Scientist: The target is YdaF, a putative bacterial ribosomal N-acetyltransferase: MVQWRKIQESDLEMIMNWRMRPDITRVMFTDPVLTLDGQREWFRRIQTDPTQKHWITMVHDKPVGIASLVGIDYQNLCCKSGGYIAERQDRDFGTVIAQETGLLTAAFDILKLNRIQAEVMSNNQRVAKMLVLNGYTQEGVLRKAVYKNGEYFDVIVCSMLKEEWAAGKTRFKYNKLEIEL

The starting minibinder is: GAYYGYFGDNIEDYKEFIKSLEKDIKELEEILKNSGGLSEETKKVVKETLKTYLKIFKELEKELAKE

The two are predicted to dock like this:
Amino acid sequence: MVQWRKIQESDLEMIMNWRMRPDITRVMFTDPVLTLDGQREWFRRIQTDPTQKHWITMVHDKPVGIASLVGIDYQNLCCKSGGYIAERQDRDFGTVIAQETGLLTAAFDILKLNRIQAEVMSNNQRVAKMLVLNGYTQEGVLRKAVYKNGEYFDVIVCSMLKEEWAAGKTRFKYNKLEIEL
Amino acid sequence: GAYYGYFGDNIEDYKEFIKSLEKDIKELEEILKNSGGLSEETKKVVKETLKTYLKIFKELEKELAKE
């Protein structure tokens, strides 16, 4: 069983360490050097910022990852999605599809948005193909959009529309997710 | 920005992901084999899920073969 819950202050050290894991940061746009005080500041900011939503993904009472909607635009009814499963042993198919289904459910059914966008680094191309298998449309590639560690990466842009979600075009409908509002 | 940290460029993580899907497929097949207590609606959902998972499995293996 997979559940989403709100982030609590007691999670911040764990989240900080997750985000700085080499295998996580390698496929991210940035390689941050985080501190607990910085995480506390981030936590305070997100309590009142309606443009971002973050959840802890739980599997059998174990916190395994983060799911996020960011850049939530209430005028244009769109957002960007993201997330990760922190440890290799937790990155099974069931957990990943639950997190993906949760992002779509939150964006379209809860927040009533029209569009969700995923931005995937070119060294993470297999994830972009998985999103297309789930019914996303690849819209393009932003050439050399990210520079880090002496190397440029392209960014693959995928999206899904509310009408596509409503029409049942997604394939990942197994495992209903409980989301704490 | 938004990103997906599931298996990145690590081929062994991708193989383990596919293996976990294969396990889920086997579990769904076993549910159908032992389906005497299931409603017709539930059987339909399990069959539809299994068909979908088999299609995804084929596509993920096809992508793996391109490496």

Where does it sit?

Colleague: Its N-terminal loop lies along target S81 to I85, near V127. Its two helices flank target F93 and reach Y174. These structures and all the effects that follow are a model's predictions, plausible but unverified by experiment.

Scientist: If Y4->F, Y14->L, I31->K and T52->H were the only differences from the start, would predicted binding remain the same?

Colleague: No, it is predicted to increase, making this the baseline. In the helices, K31 adds a hydrogen bond to target Y174, and H52 bonds to target N134 while packing against R171 and F172. These may outweigh losses elsewhere: F4 gives up tyrosine's bond to target S81 and most of its packing, and L14 only grazes target R126.

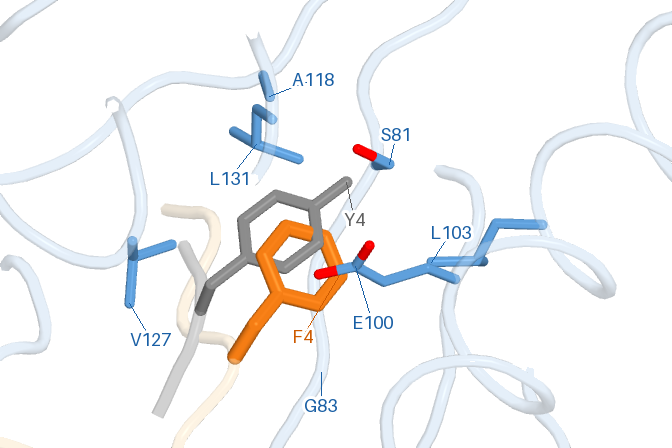
Y4->F near target S81, G83 and V127, with the old side chain gray, the new orange and target residues blue. Here and below, any dashes link polar atoms that lie close in one sampled model; the description keeps to bonds found in a majority of the models.

Scientist: Would G5->S, S20->E, L21->E and K55->M be expected to raise or lower binding?

Colleague: Lower it sharply, most likely, and no reliable pose emerges. In the baseline's first helix, S20 bonds to the backbone of target F93 and L21 covers its ring. Glutamates would put charge against that ring and beside target D92, a plausible cause.

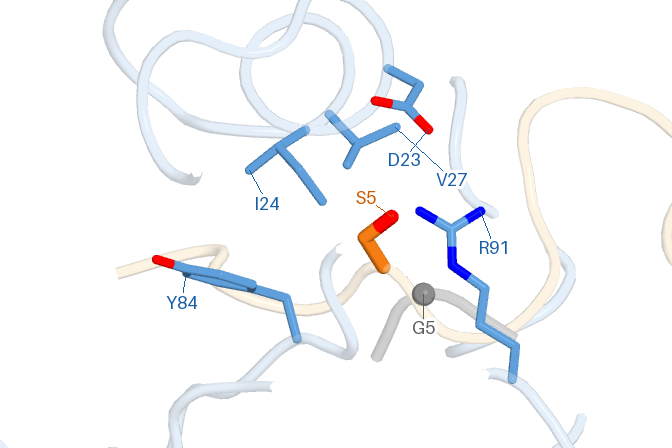
G5->S near target V27, Y84 and R91.

Scientist: Would A2->D, L21->D, D24->G and E48->Y be a step backward?

Colleague: Yes, predicted binding worsens greatly, and the placement is uncertain. The mutant replaces the leucine on target F93 with an acid and removes the side chains that hydrogen-bond to target G94 and T170. Any of these could contribute.

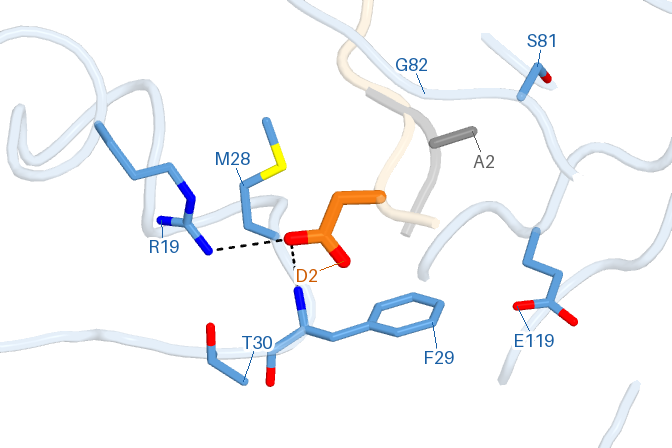
A2->D near target F29, G82 and E119.

Scientist: Should the mutant with A2->P, D13->Y, E48->Q and H52->E be considered a downgrade?

Colleague: Yes, a large predicted downgrade. P2 gains packing on target M28 and F29, but Y13 cannot keep aspartate's salt bridge to target R88, and Q48 lets go of target T170. E52 pairs with target R171 while losing N134 and F172. The new contacts apparently cannot replace the old.

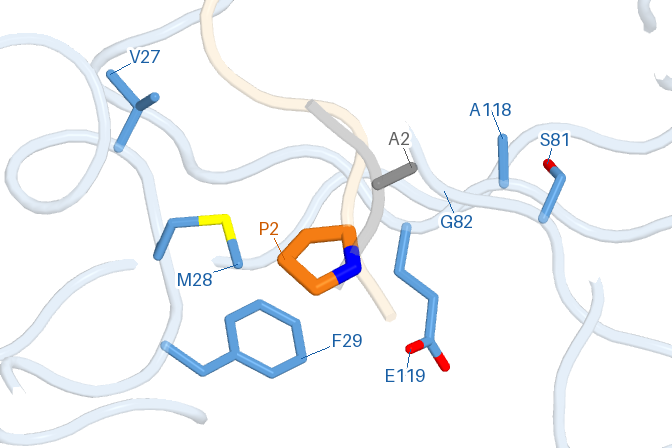
A2->P near target M28, F29 and G82.

Scientist: Might A2->G, D9->E, V45->I and E63->D be expected to make it bind more poorly?

Colleague: No, predicted binding is similar, so the baseline stays. The swapped acids keep their salt bridges, E9 to target R26 and D63 to target K129. I45 extends valine's packing from target K173 to T170 and Y174, and G2 touches only lightly, as alanine does. The chemistry changes little.

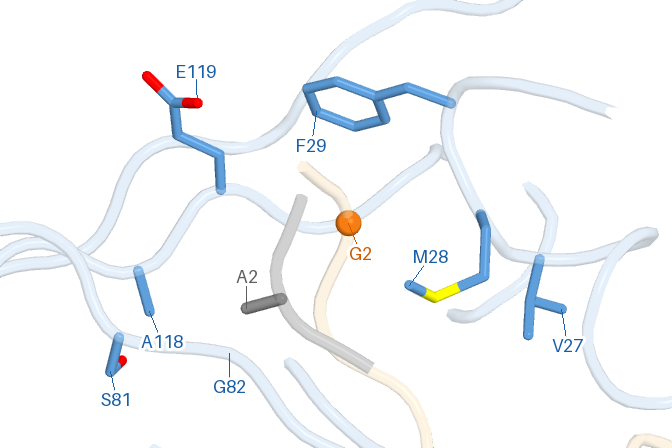
A2->G near target M28, F29 and E119.

Scientist: With G1->F, F7->W, D13->T and T49->W, would modelled binding hold steady?

Colleague: No, it is predicted to decrease. F1 gains packing around target S81, and W7 keeps phenylalanine's partners, but T13 loses the salt bridge to target R88. In the second helix, W49 leaves target Y174, and binder L28 and K31 also stop packing there. The bulky indole may disturb that cluster.

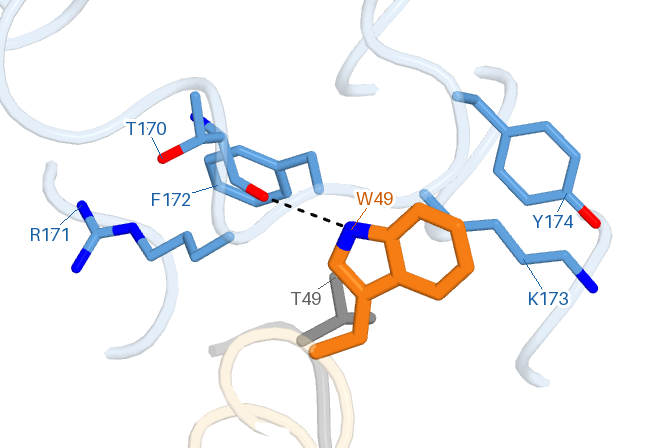
T49->W beside target R171, F172 and Y174.

Scientist: Which way would Y3->V, F4->V, F17->E and S20->F move predicted binding?

Colleague: Far down, most likely, with no dependable pose. The two loop aromatics make only light contact in the baseline, whereas F17 rests on target D92, F93 and V96. An acid seems ill suited there, and F20 forfeits serine's hydrogen bond.

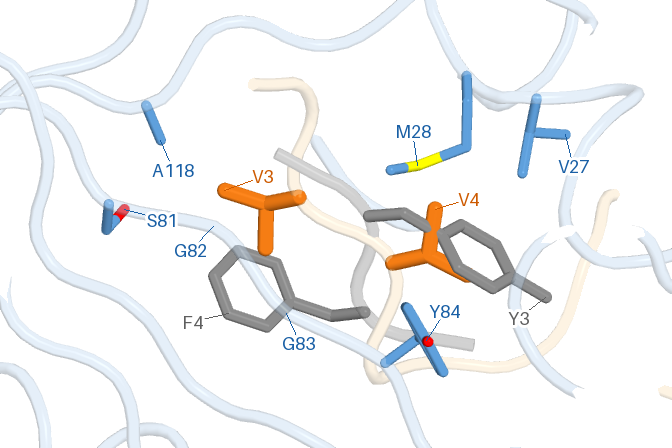
Y3->V and F4->V near target M28, G83 and Y84.

Scientist: Would A2->H, F17->R, L21->F and T49->Y set the binder back?

Colleague: Yes, predicted binding worsens greatly. H2 bonds to target S81, F21 reaches target I97 and Y49 bonds to target T101. But R17 leaves target V96 for the backbone of R88 and R91, and the pose shifts, breaking the bonds from binder S20 and D24 to target F93 and G94. Larger side chains may gain contacts by unseating the helix.

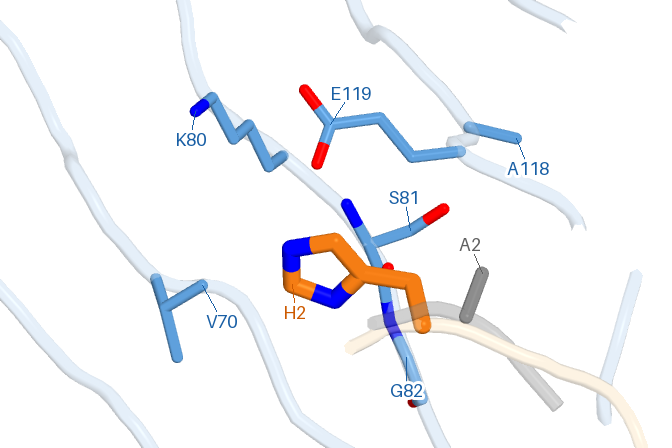
A2->H near target S81, G82 and E119.

Scientist: Is the mutant with F4->Y, S20->V, D24->N and V46->A a downgrade?

Colleague: Yes, the prediction is a downgrade. The restored Y4 packs more extensively and bonds to target E100. However, V20 and N24 lose the bonds to the target's F93 and G94 backbone, and A46 no longer reaches target Y174. The helices' losses seem to outweigh the loop's gain.

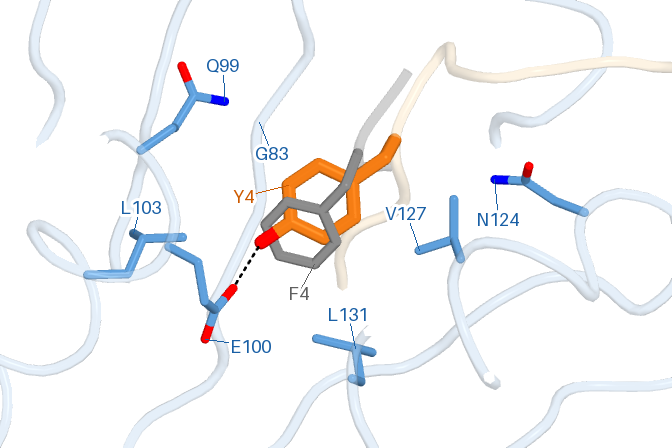
F4->Y near target E100, L103 and V127.

Scientist: Might F7->E, D13->E, F17->Y and E59->R be expected to weaken binding?

Colleague: Yes, much poorer binding is expected, and the model cannot settle on a pose. E7 replaces a ring lying on target R126 and M130 with a charge, Y17 brings a hydroxyl toward target F93 and V96, and R59 reverses a charge beside target L133. The cause cannot be singled out.

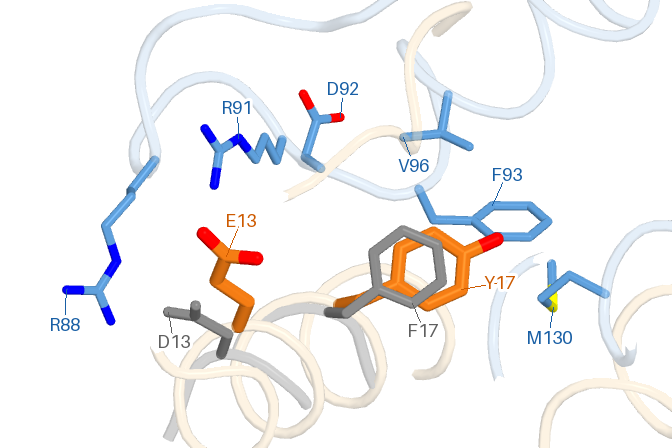
F17->Y and D13->E, laid onto the baseline's pose, near target R88, F93 and V96.

Scientist: If only A2->L, F7->S, F17->W and T49->D changed, would computed binding stay the same?

Colleague: No, it is predicted to fall steeply. L2 merely brushes the target, S7 loses the packing on target R126 and M130, and W17 moves off target F93. D49 exchanges its bond to target R171 for bonds to K173 and Y174. Lost hydrophobic packing is a reasonable suspect.

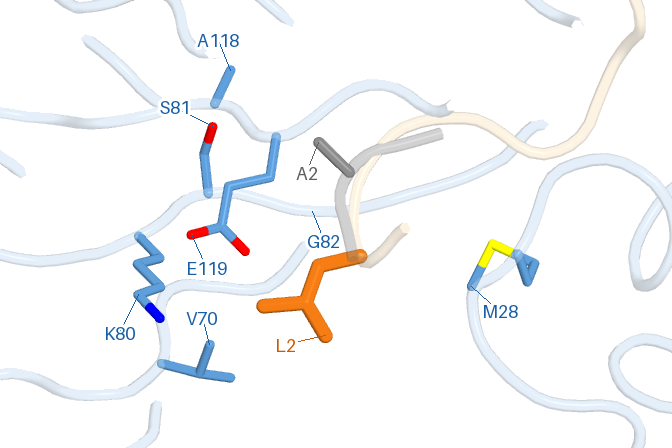
A2->L near target M28, S81 and E119.

Scientist: Would D13->E, S20->D, D24->Q and Y53->F be predicted to raise or lower binding?

Colleague: They are predicted to lower it greatly, with no trustworthy pose. E13 keeps its charge, and F53 keeps the ring that meets target F93. D20, though, puts an acid beside target D92, and Q24 alters the partner of target G94, so I suspect those two.

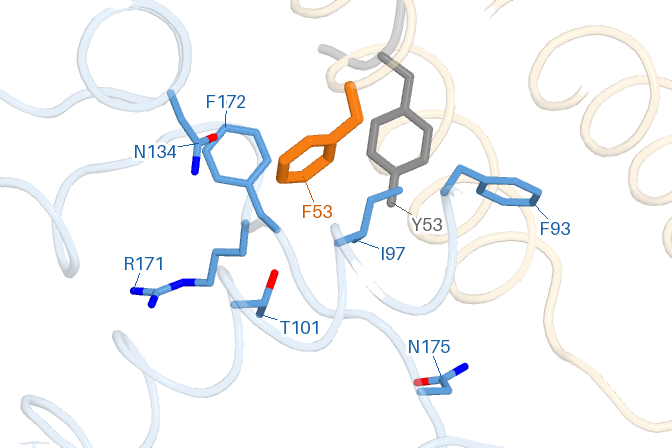
Y53->F near target F93, I97 and F172.

Scientist: Would A2->G, F4->Y, K31->I and T42->E be a step backward?

Colleague: No, the prediction is more like standing still, and the baseline stays. G2 and Y4 touch lightly, and E42 makes no lasting contact. I31 loses lysine's bond to target Y174 but still packs there. With positions 4 and 31 reverted, L14 or H52 looks the likelier source of the first mutant's gain.

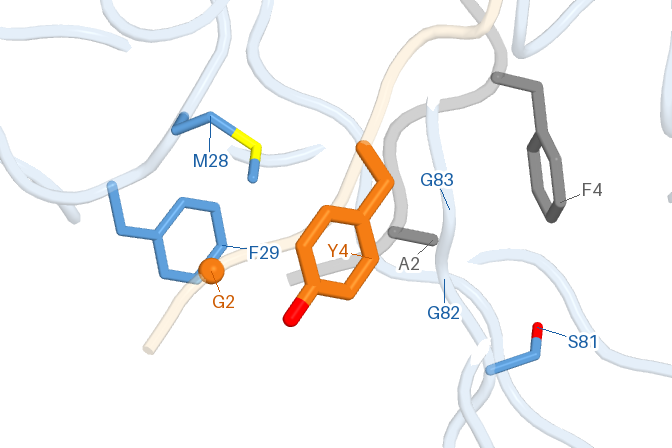
F4->Y and A2->G, with the old binder laid onto the new pose, near target M28, F29 and G83.

Scientist: Should we count F4->I, N10->H, E63->Y and E67->Q as a downgrade?

Colleague: Yes, a predicted downgrade. I4 gains packing on target I24, V27 and Y84, and H10 makes a backbone bond to target R126. But Y63 and Q67 give up salt bridges to target K129 and R126, suggesting that this basic patch prefers acidic partners.

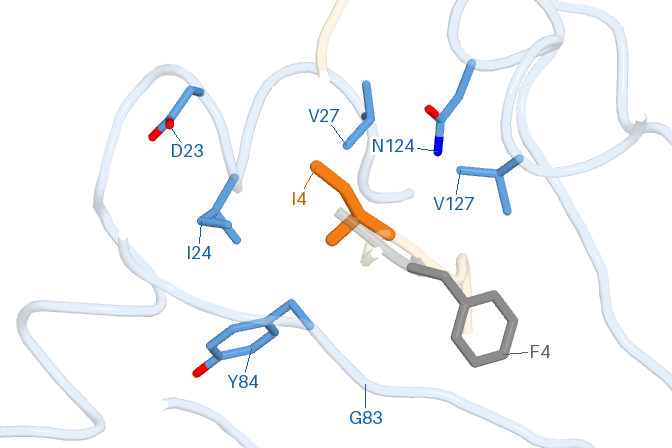
F4->I near target I24, V27 and Y84.

Scientist: Might A2->G, F7->V, D13->E and V45->I be expected to give poorer binding?

Colleague: No, it is predicted to bind better, and becomes the baseline. V7 keeps the packing on target R126 and M130 and adds V127. E13 retains its salt bridge to target R88 and now packs against it, while I45 adds target Y174. Beside the flexible G2, binder G1 gains a backbone bond to target F29. G2 and I45 also appear in an earlier neutral mutant, which points toward V7 or E13 without isolating either.

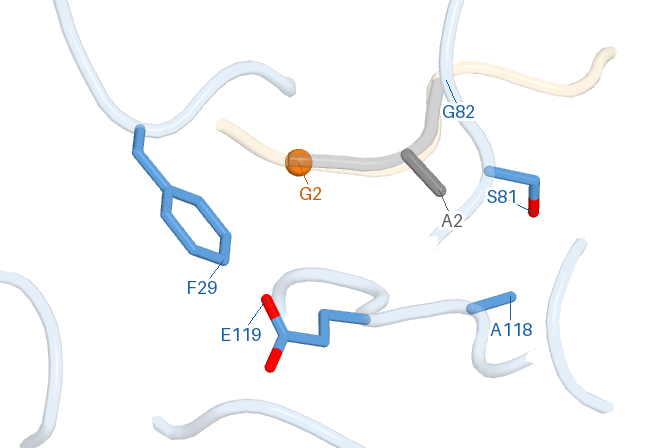
A2->G near target F29, G82 and E119.

Scientist: Which design is best overall?

Colleague: That last one, predicted with a confident interface to bind far better than the start. It carries A2->G, Y4->F, F7->V, D13->E, Y14->L, I31->K, V45->I and T52->H: GGYFGYVGDNIEELKEFIKSLEKDIKELEEKLKNSGGLSEETKKIVKETLKHYLKIFKELEKELAKE

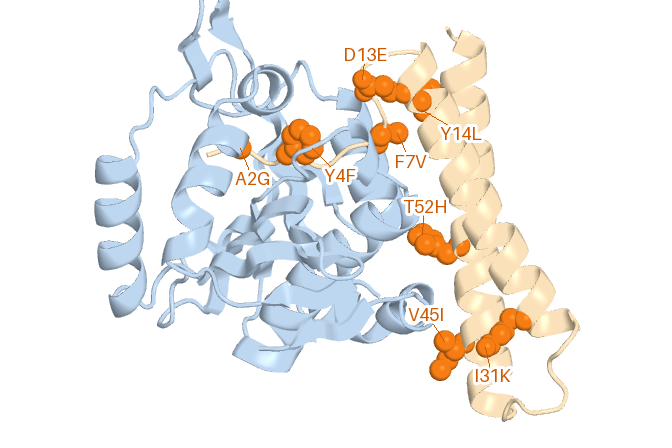
The final complex, with the target pale blue, the binder pale orange and side chains differing from the start as orange spheres.

Scientist: So what does this target want?

Colleague: The predictions favor hydrophobic cover for target F93 from binder F17, L21, Y53 and I56, with S20 and D24 bonding to the nearby backbone. In the binder's loop, they favor a small residue at 2, aromatics at 3 and 4, and a compact hydrophobe at 7 against target V127 and M130.

Around target R171 to Y174, they favor binder I45, V46, T49 and H52, mixing packing with hydrogen bonds. Acids at binder 9, 13, 63 and 67 complement target R26, R88, K129 and R126.

They disfavor charge at binder 7, 17, 20 or 21, bulky rings at 49, and exchanging salt bridges or backbone bonds for extra packing. Since the mutations come in groups, each single-position preference remains an inference.